# Side-chain replacements in a nanobody against a NUDIX hydrolase

The starting design was a nanobody (VHH) of 116 residues, directed at a NUDIX hydrolase from an Elusimicrobiota bacterium, or possibly one domain of that protein.

Starting design: QVQLQESGGGLVQAGGSLRLSCVASGRTSSFLLSVWFRQAPGKERKFVAAIRDDSTVYAESVKGRFTISRDNAKNTVHLQMNSLKPEDTAVYYCHSLLRGLGRFYWGKGTQVTVSS

Target: MIKEFSSGGIVIRDDEILLILMKTITGEKVWTFPKGHIENGETQREAALREVFEETGVICEIIDEKEFYISHYFFYRNKKKIEKKVFWYLMKPVKDTGEIQTPQEIEDVKWVSIKESLGLLKYDSDKEMVAKLKEWKSR

In silico complex, binder last:
Amino acid sequence: MIKEFSSGGIVIRDDEILLILMKTITGEKVWTFPKGHIENGETQREAALREVFEETGVICEIIDEKEFYISHYFFYRNKKKIEKKVFWYLMKPVKDTGEIQTPQEIEDVKWVSIKESLGLLKYDSDKEMVAKLKEWKSR
Amino acid sequence: QVQLQESGGGLVQAGGSLRLSCVASGRTSSFLLSVWFRQAPGKERKFVAAIRDDSTVYAESVKGRFTISRDNAKNTVHLQMNSLKPEDTAVYYCHSLLRGLGRFYWGKGTQVTVSS
């Protein structure tokens, strides 16, 4: 079993969150949150900030020192079982550059209301993050 | 205390060139991701160029005229600006993510003025 670690961002602006449209291995297009692999010499926070910028063109600040959520799941790649963890950080946008650095992987980038996001998101862990985000906002 | 410092700004005639530099002072840290922004009088800061490793991205308005680069030996990021136009007149800011520090930092900015 192979272990993979990624970091990503939940970028919030008022009642909107930033989502990406990516293509899966089967060619299906799925709305989800920006994330990517933690590279050698990066902290989890640095990887999250970098991946959000590369995939959305948005430069952010992390709101809390601690990760907001941890996704933990399993899948297969090339007939090998992968155990994946994703460390998620709440972020606020500082500046939108309008330029995506990974256009081959990312088909679109969209600000979506937190409410409407549940109709777009496919993965259960993404929906759980939205539920937790709604609780965080109400306090 | 970490601080980014831009240099290389100034007054230049249209069609001329300037080379901006961005260095990190204080604690020694390498650049993970560096971005140049510019701000014209009365306007918001706008993206100019970004570099991560050897990967670069440019705003459409500067493609072919500006080149962003990194000098790892000197821990410095550069913005070579050629074929300058009056529309390039702005304060230019370096905004960089530094290894081990977990956040972006702003520089204080350097003025570029392009006369016609």
């Amino acid at each position: 079993m192979i272990k993979e670690f990624s970091s990503g961002g939940i970028v919030i602006r008022d009642d909107e969150i930033l989502l990406i449209l990516m293509k899966t291995i089967t060619g299906e297009k799925v709305w989800t949150f920006p994330k990517g692999h933690i590279e050698n010499g990066e902290t989890q926070r640095e990887a999250a900030l970098r991946e959000v910028f590369e995939e959305t063109g948005v430069i952010c600040e992390i709101i809390d020192e601690k990760e907001f959520y941890i996704s933990h799941y399993f899948f297969y790649r090339n007939k090998k079982k992968i155990e994946k963890k994703v460390f998620w950080y709440l972020m606020k946008p500082v500046k939108d550059t309008g330029e995506i650095q990974t256009p081959q992987e990312i088909e679109d980038v969209k600000w979506v209301s937190i409410k409407e996001s549940l109709g777009l998101l496919k993965y259960d862990s993404d929906k759980e993050m939205v539920a937790k985000l709604k609780e965080w906002k109400s306090r | 205390q970490v601080q980014l410092q831009e240099s290389g700004g100034g007054l230049v005639q249209a069609g001329g060139s300037l080379r901006l530099s961005c260095v990190a002072s204080g604690r020694t840290s390498s650049f993970l991701l560096s971005v140049w922004f510019r701000q014209a009088p009365g306007k918001e800061r706008k993206f100019v160029a970004a570099i991560r490793d050897d990967s670069t991205v440019y705003a459409e308005s500067v493609k072919g005229r500006f080149t962003i680069s990194r000098d790892n030996a000197k821990n410095t990021v550069h913005l070579q600006m050629n074929s300058l136009k009056p529309e390039d007149t702005a304060v230019y800011y370096c905004h960089s993510l530094l290894r081990g520090l977990g956040r972006f930092y702003w520089g204080k900015g350097t003025q570029v003025t392009v006369s016609s």

All structures and binding outcomes described here were computed, and none was measured. Residues are numbered sequentially along each chain, not by an antibody scheme.

In the starting model, the binder's L33 (CDR1) and A50 (CDR2) lay against target F53, while its V35, F37, H95 and F104 gathered around target I59 on a strand. Binder R52 formed salt bridges with target E39 and E54. In CDR3, the backbone of G100, L101 and G102 hydrogen-bonded to E46 on a target helix, which binder L32 and L97 also touched. Framework residues F37, R45 and F47 met the target stretch from K95 to E99. Each mutant was made from the running best, initially this design, and compared with it.

Mutant 1. In the presence of A50G+G102I, predicted binding appeared greatly diminished. Binder A50 had rested against target F53, and the backbone of G102 had bonded to target E46. Glycine removes a methyl group at one site, while isoleucine adds a branched side chain at the other. The mutant could not be placed reliably on the target, so either change may have been responsible.

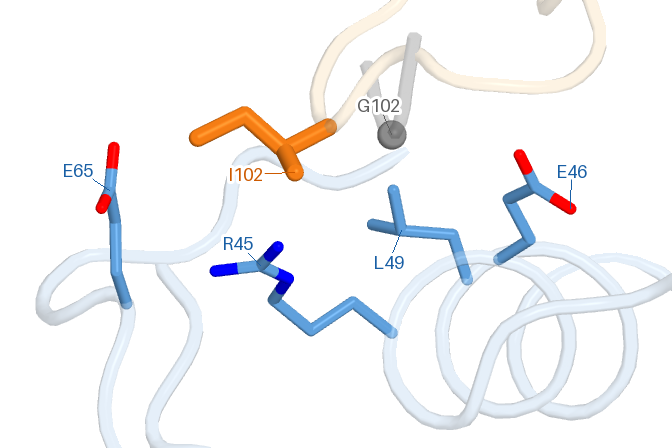
The binder's G102I replacement, with the old residue in gray, the new one in orange and target R45, E46, L49 and E65 in blue. These views use one predicted model apiece and draw its polar contacts as dashes; the discussion ignores those that don't recur across predictions.

Mutant 2. Following R52K+R99N, computed affinity decreased relative to the running best. R52 in CDR2 had bridged target E39 and E54, whereas R99 in CDR3 had only grazed the target. No dependable model of the new contacts emerged. Lysine keeps the charge but may span two carboxylates less well than arginine's broad guanidinium group, although R99N could also have contributed.

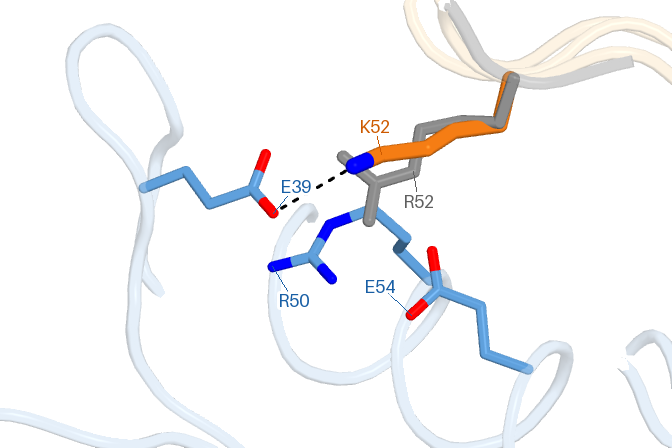
Binder R52K with target E39, R50 and E54.

Mutant 3. The R52H+F104I mutant was predicted to be far less able to bind the target. Histidine is shorter than arginine and mostly neutral, so it probably could not sustain the salt bridges to target E39 and E54. CDR3 also lost the aromatic ring that had lain against target I59. The binding geometry was uncertain, and the two effects could not be separated.

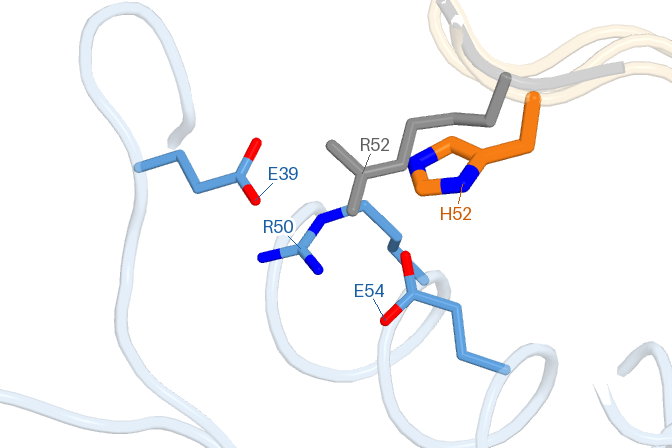
Binder R52H with target E39, R50 and E54.

Mutant 4. Next came S55R+R103E, and the predicted call was enhanced binding. In CDR3, R103 had only brushed target L49, but E103 formed a salt bridge with target R45. In CDR2, S55 had lacked a steady partner, and R55 made glancing contact with target E54 and T102. The new charge pair is a plausible explanation, though neither replacement was tested alone. Both were carried forward in the new running best.

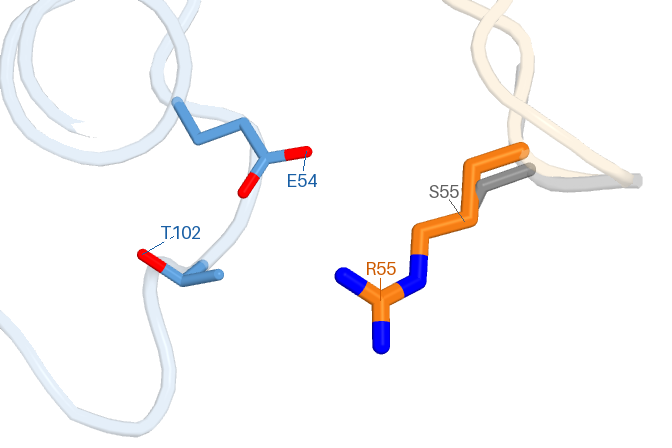
Binder S55R with target E54 and T102.

Mutant 5. With L32P+R52D present, modelled binding appeared sharply diminished. L32 in CDR1 had leaned on target E42, E46 and R50, and proline would shorten that reach and constrain the loop. Aspartate at binder position 52 put a negative charge where arginine had paired with target E39 and E54. Repulsion is a reasonable inference, but there was no trustworthy pose to confirm it.

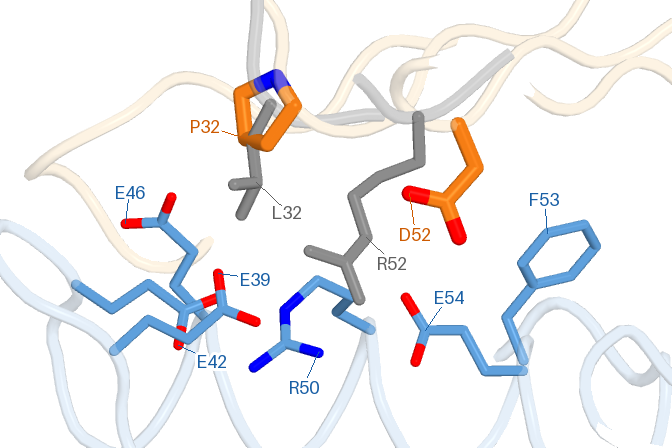
Binder L32P+R52D with target E39, E42, E46, R50, F53 and E54.

Mutant 6. Predicted affinity fell steeply following L101F+G102L. Both original CDR3 residues had bonded to target E46 through their backbone, and G102 to target R45 as well. Those bonds disappeared: F101 merely skimmed target E46 and L49, and L102 lay against target R45 and E65. Binder R99 gained a salt bridge with target E46, but binder L32 and L97 lost contacts, and E103 came near the like-charged target E61. The added bulk seems to have displaced the loop.

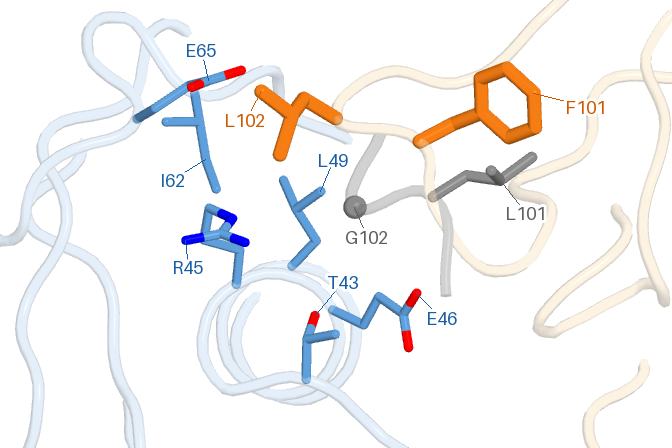
Binder L101F+G102L with target T43, R45, E46, L49, I62 and E65.

Mutant 7. L32S+L98E was expected to leave the binder much less able to bind. Binder S32 hydrogen-bonded to target E46 but lacked leucine's contacts with target E42 and R50, while position 98 in CDR3 stayed marginal. Binder R99 gained a salt bridge to target E46 and G100 a backbone bond to target T43, yet L101 and G102 lost their backbone bonds to E46. The new polar contacts apparently did not make up for the old arrangement.

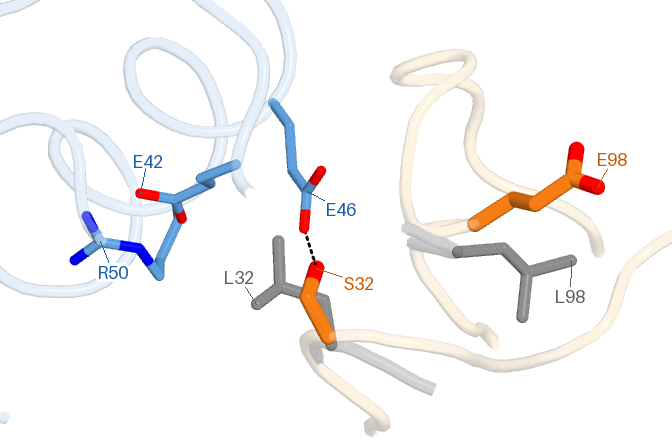
Binder L32S+L98E with target E42, E46 and R50.

Mutant 8. For G102K+F104W, the predicted call was strongly reduced binding. The backbone of binder G102 had bonded to target R45 and E46, and F104 had nestled against target L49 and I59. Both replacements add volume at close contacts, so crowding is possible, but the complex was too uncertain to show it.

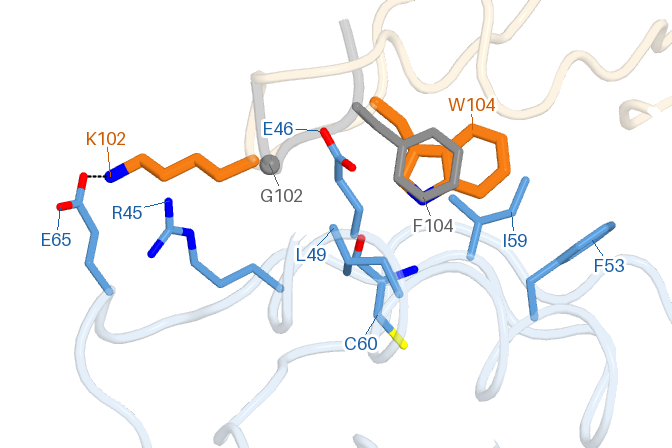
Binder G102K+F104W with target residues including R45, E46, L49 and I59.

Mutant 9. In the presence of F104I alone, computed binding appeared greatly diminished. No convincing pose remained once the binder's ring was removed from target L49 and I59. Isoleucine is also hydrophobic, so this single replacement suggests that the patch needs the reach and flat shape of phenylalanine as well as a nonpolar surface.

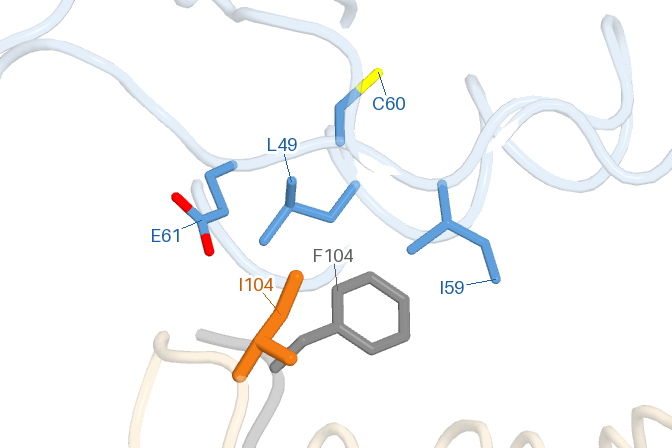
Binder F104I with target L49, I59, C60 and E61.

Mutant 10. Following A50L, modelled affinity dropped far below that of the running best. The binder's alanine had sat against target F53, and the leucine mutant found no well-defined position. There may be room for little more than a methyl group here. Glycine had also fared badly, although it was paired with another replacement.

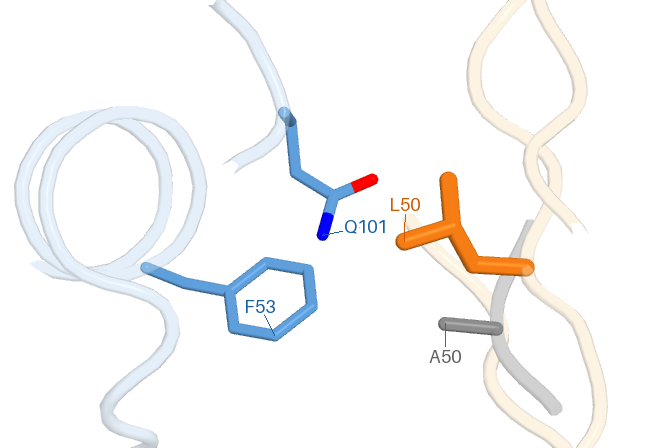
Binder A50L with target F53 and Q101.

Mutant 11. The L97S+G100N mutant was predicted to be much less able to bind. In CDR3, L97 had covered target E46 and L49, and the backbone of G100 had bonded to target E46. Serine gives up nonpolar surface, and asparagine may alter a turn that suits glycine. Without a reliable structure, both remained conjectures.

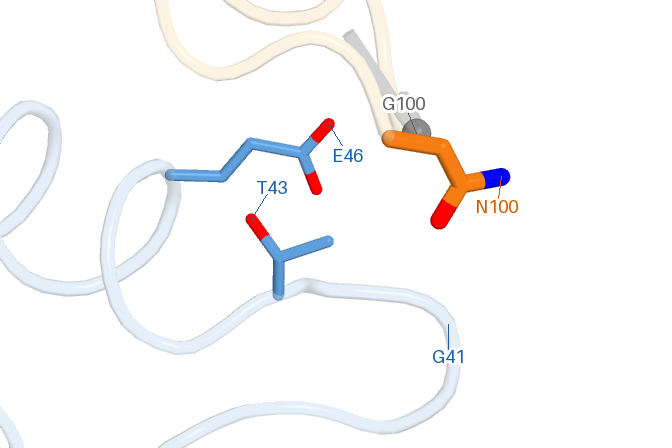
Binder G100N with target G41, T43 and E46.

Mutant 12. Next was L33W, for which the predicted call was greatly reduced binding. L33 in CDR1 had shared target F53 with binder A50. The new contacts could not be resolved, but the large indole ring may not fit there, echoing the result of enlarging position 50.

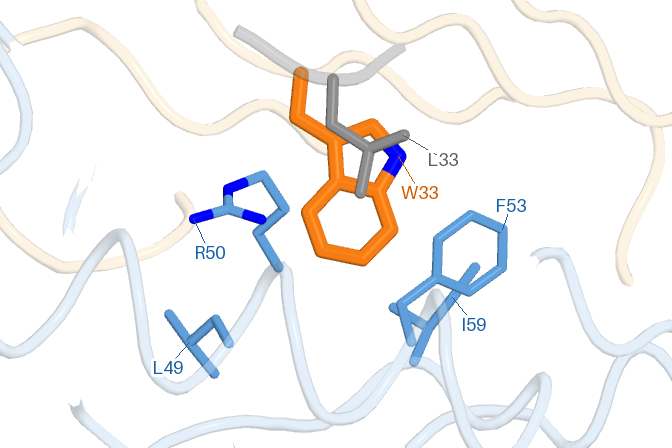
Binder L33W with target L49, R50, F53 and I59.

Mutant 13. With G100P in place, predicted binding appeared severely diminished. Binder G100 had made a backbone hydrogen bond to target E46. Proline has no amide hydrogen to donate and restricts the backbone, either of which could disrupt this part of CDR3. The model offered no firm placement to distinguish the two.

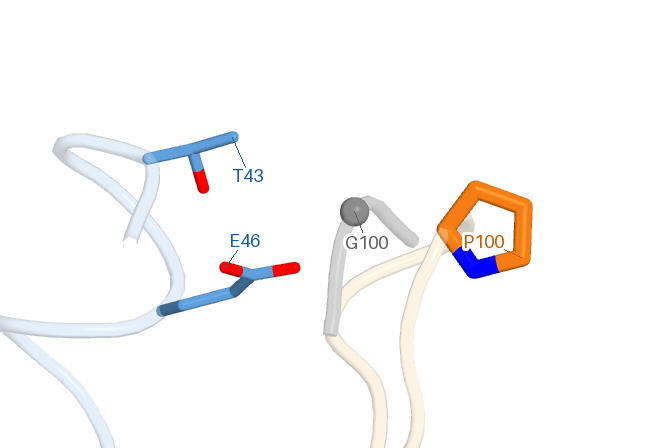
Binder G100P with target T43 and E46.

Mutant 14. Following R99Y, computed affinity increased greatly over the running best. The CDR3 arginine had made only fleeting contact with target N40, G41, E42 and E46, whereas tyrosine settled against G41 and E42 in the target loop. A flat ring can lie over the backbone exposed at a glycine, which may suit this acidic spot better than a flexible positive side chain. R99Y joined the running best.

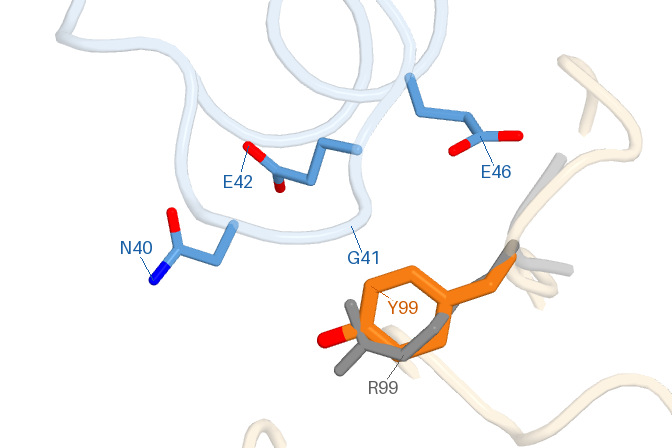
Binder R99Y with target N40, G41, E42 and E46.

Mutant 15. G102S+F104M was expected to leave the binder far less able to bind. Binder S102 kept the backbone bond to target E46 and hydrogen-bonded to target T43 and R45, but M104 hardly reached target I59. Binder H95 also lost target I59, V35 lost target F53 and F37 lost target T97, although V57 gained target E99. Given the F104I result, the missing ring is the likelier cause, but serine was not tested separately.

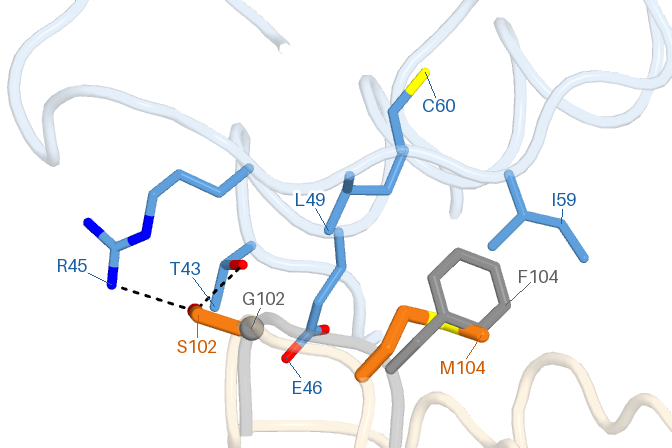
Binder G102S+F104M with target T43, R45, E46, L49, I59 and C60.

Mutant 16. For V57R+G102L, the predicted call was reduced binding. In CDR2, V57 had touched target Q101. Arginine kept that contact and added a salt bridge to target E99, a hydrogen bond to the backbone of target I100 and contact with target P103. However, L102 again traded its backbone bonds for contact with target R45 and E65. As in mutant 6, binder E103 approached target E61 and L97 lost target E46, which casts suspicion on the shared G102L. A salt bridge that binder R55 made with target E54 in the running best also disappeared.

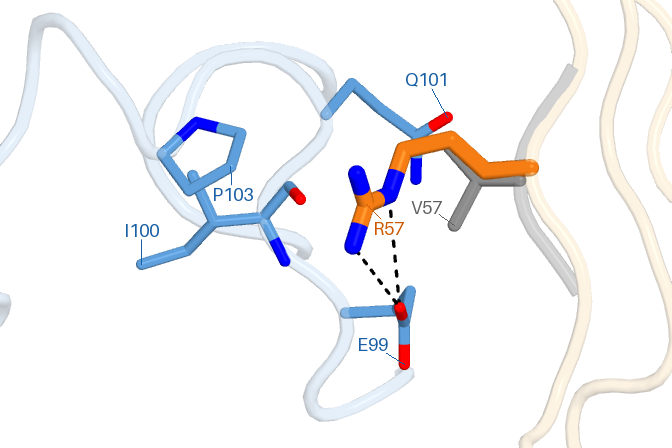
Binder V57R with target E99, I100, Q101 and P103.

Mutant 17. In the presence of V57S+G102A, modelled binding appeared enhanced. Binder S57 replaced valine's nonpolar contact with a hydrogen bond to target Q101. A102 rested against target R45 instead of bonding to it, and kept the backbone bond to target E46, so a methyl group seemed small enough for the loop. Binder R55 lost its salt bridge to target E54, suggesting that this pairing was dispensable. Both replacements entered the running best, their separate contributions unknown.

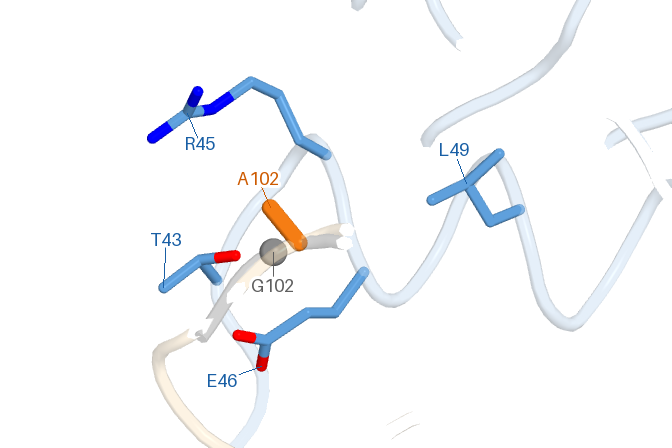
Binder G102A with target T43, R45, E46 and L49.

Mutant 18. Following L101H, predicted affinity was roughly maintained. Histidine made the same backbone hydrogen bond to target E46 as leucine, although neighbouring binder A102 lost its own. This fits a position that contributes mainly through its backbone. The replacement was not carried forward.

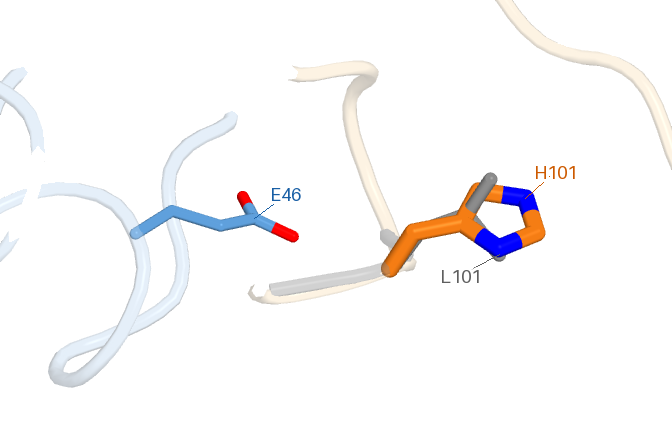
Binder L101H with target E46.

The overall best was mutant 17, which carried S55R+V57S+R99Y+G102A+R103E. It was predicted to bind far better than the starting design, and its interface was modelled with confidence.

Final design: QVQLQESGGGLVQAGGSLRLSCVASGRTSSFLLSVWFRQAPGKERKFVAAIRDDRTSYAESVKGRFTISRDNAKNTVHLQMNSLKPEDTAVYYCHSLLYGLAEFYWGKGTQVTVSS

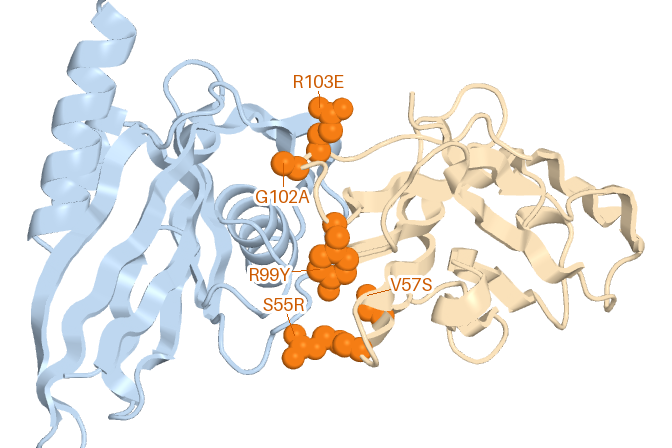
The whole final complex, with the target in pale blue, the binder in pale orange and the side chains that differ from the start as orange spheres.

Against this target, the predictions favored a closely fitted hydrophobic centre: binder L33 and a small A50 against target F53, L97 against target L49, and phenylalanine at 104 against target I59. Binder V35, H95 and the framework also supplied contacts, but were never varied. The favored polar anchors were arginine at binder position 52, between target E39 and E54, and the CDR3 backbone from 100 to 102, directed at target E46. That loop did best with glycine at 100, leucine or histidine at 101 and alanine at 102.

The predicted gains came around this centre. The clearest was tyrosine at binder position 99, over target G41 and E42. Glutamate at 103 facing target R45 and serine at 57 facing target Q101 were also favored, though each, like R55 and A102, arrived as half of a pair.

The predictions argued against bulkier residues at binder positions 33 and 50, proline at 100 and loss of the ring at 104. With less certainty, because the evidence came from paired replacements, they also disfavored large side chains at 102 and replacing L32, R52 or L97. Extra salt bridges or hydrogen bonds did not rescue mutants that gave up contact with target I59 or shifted CDR3 on target E46.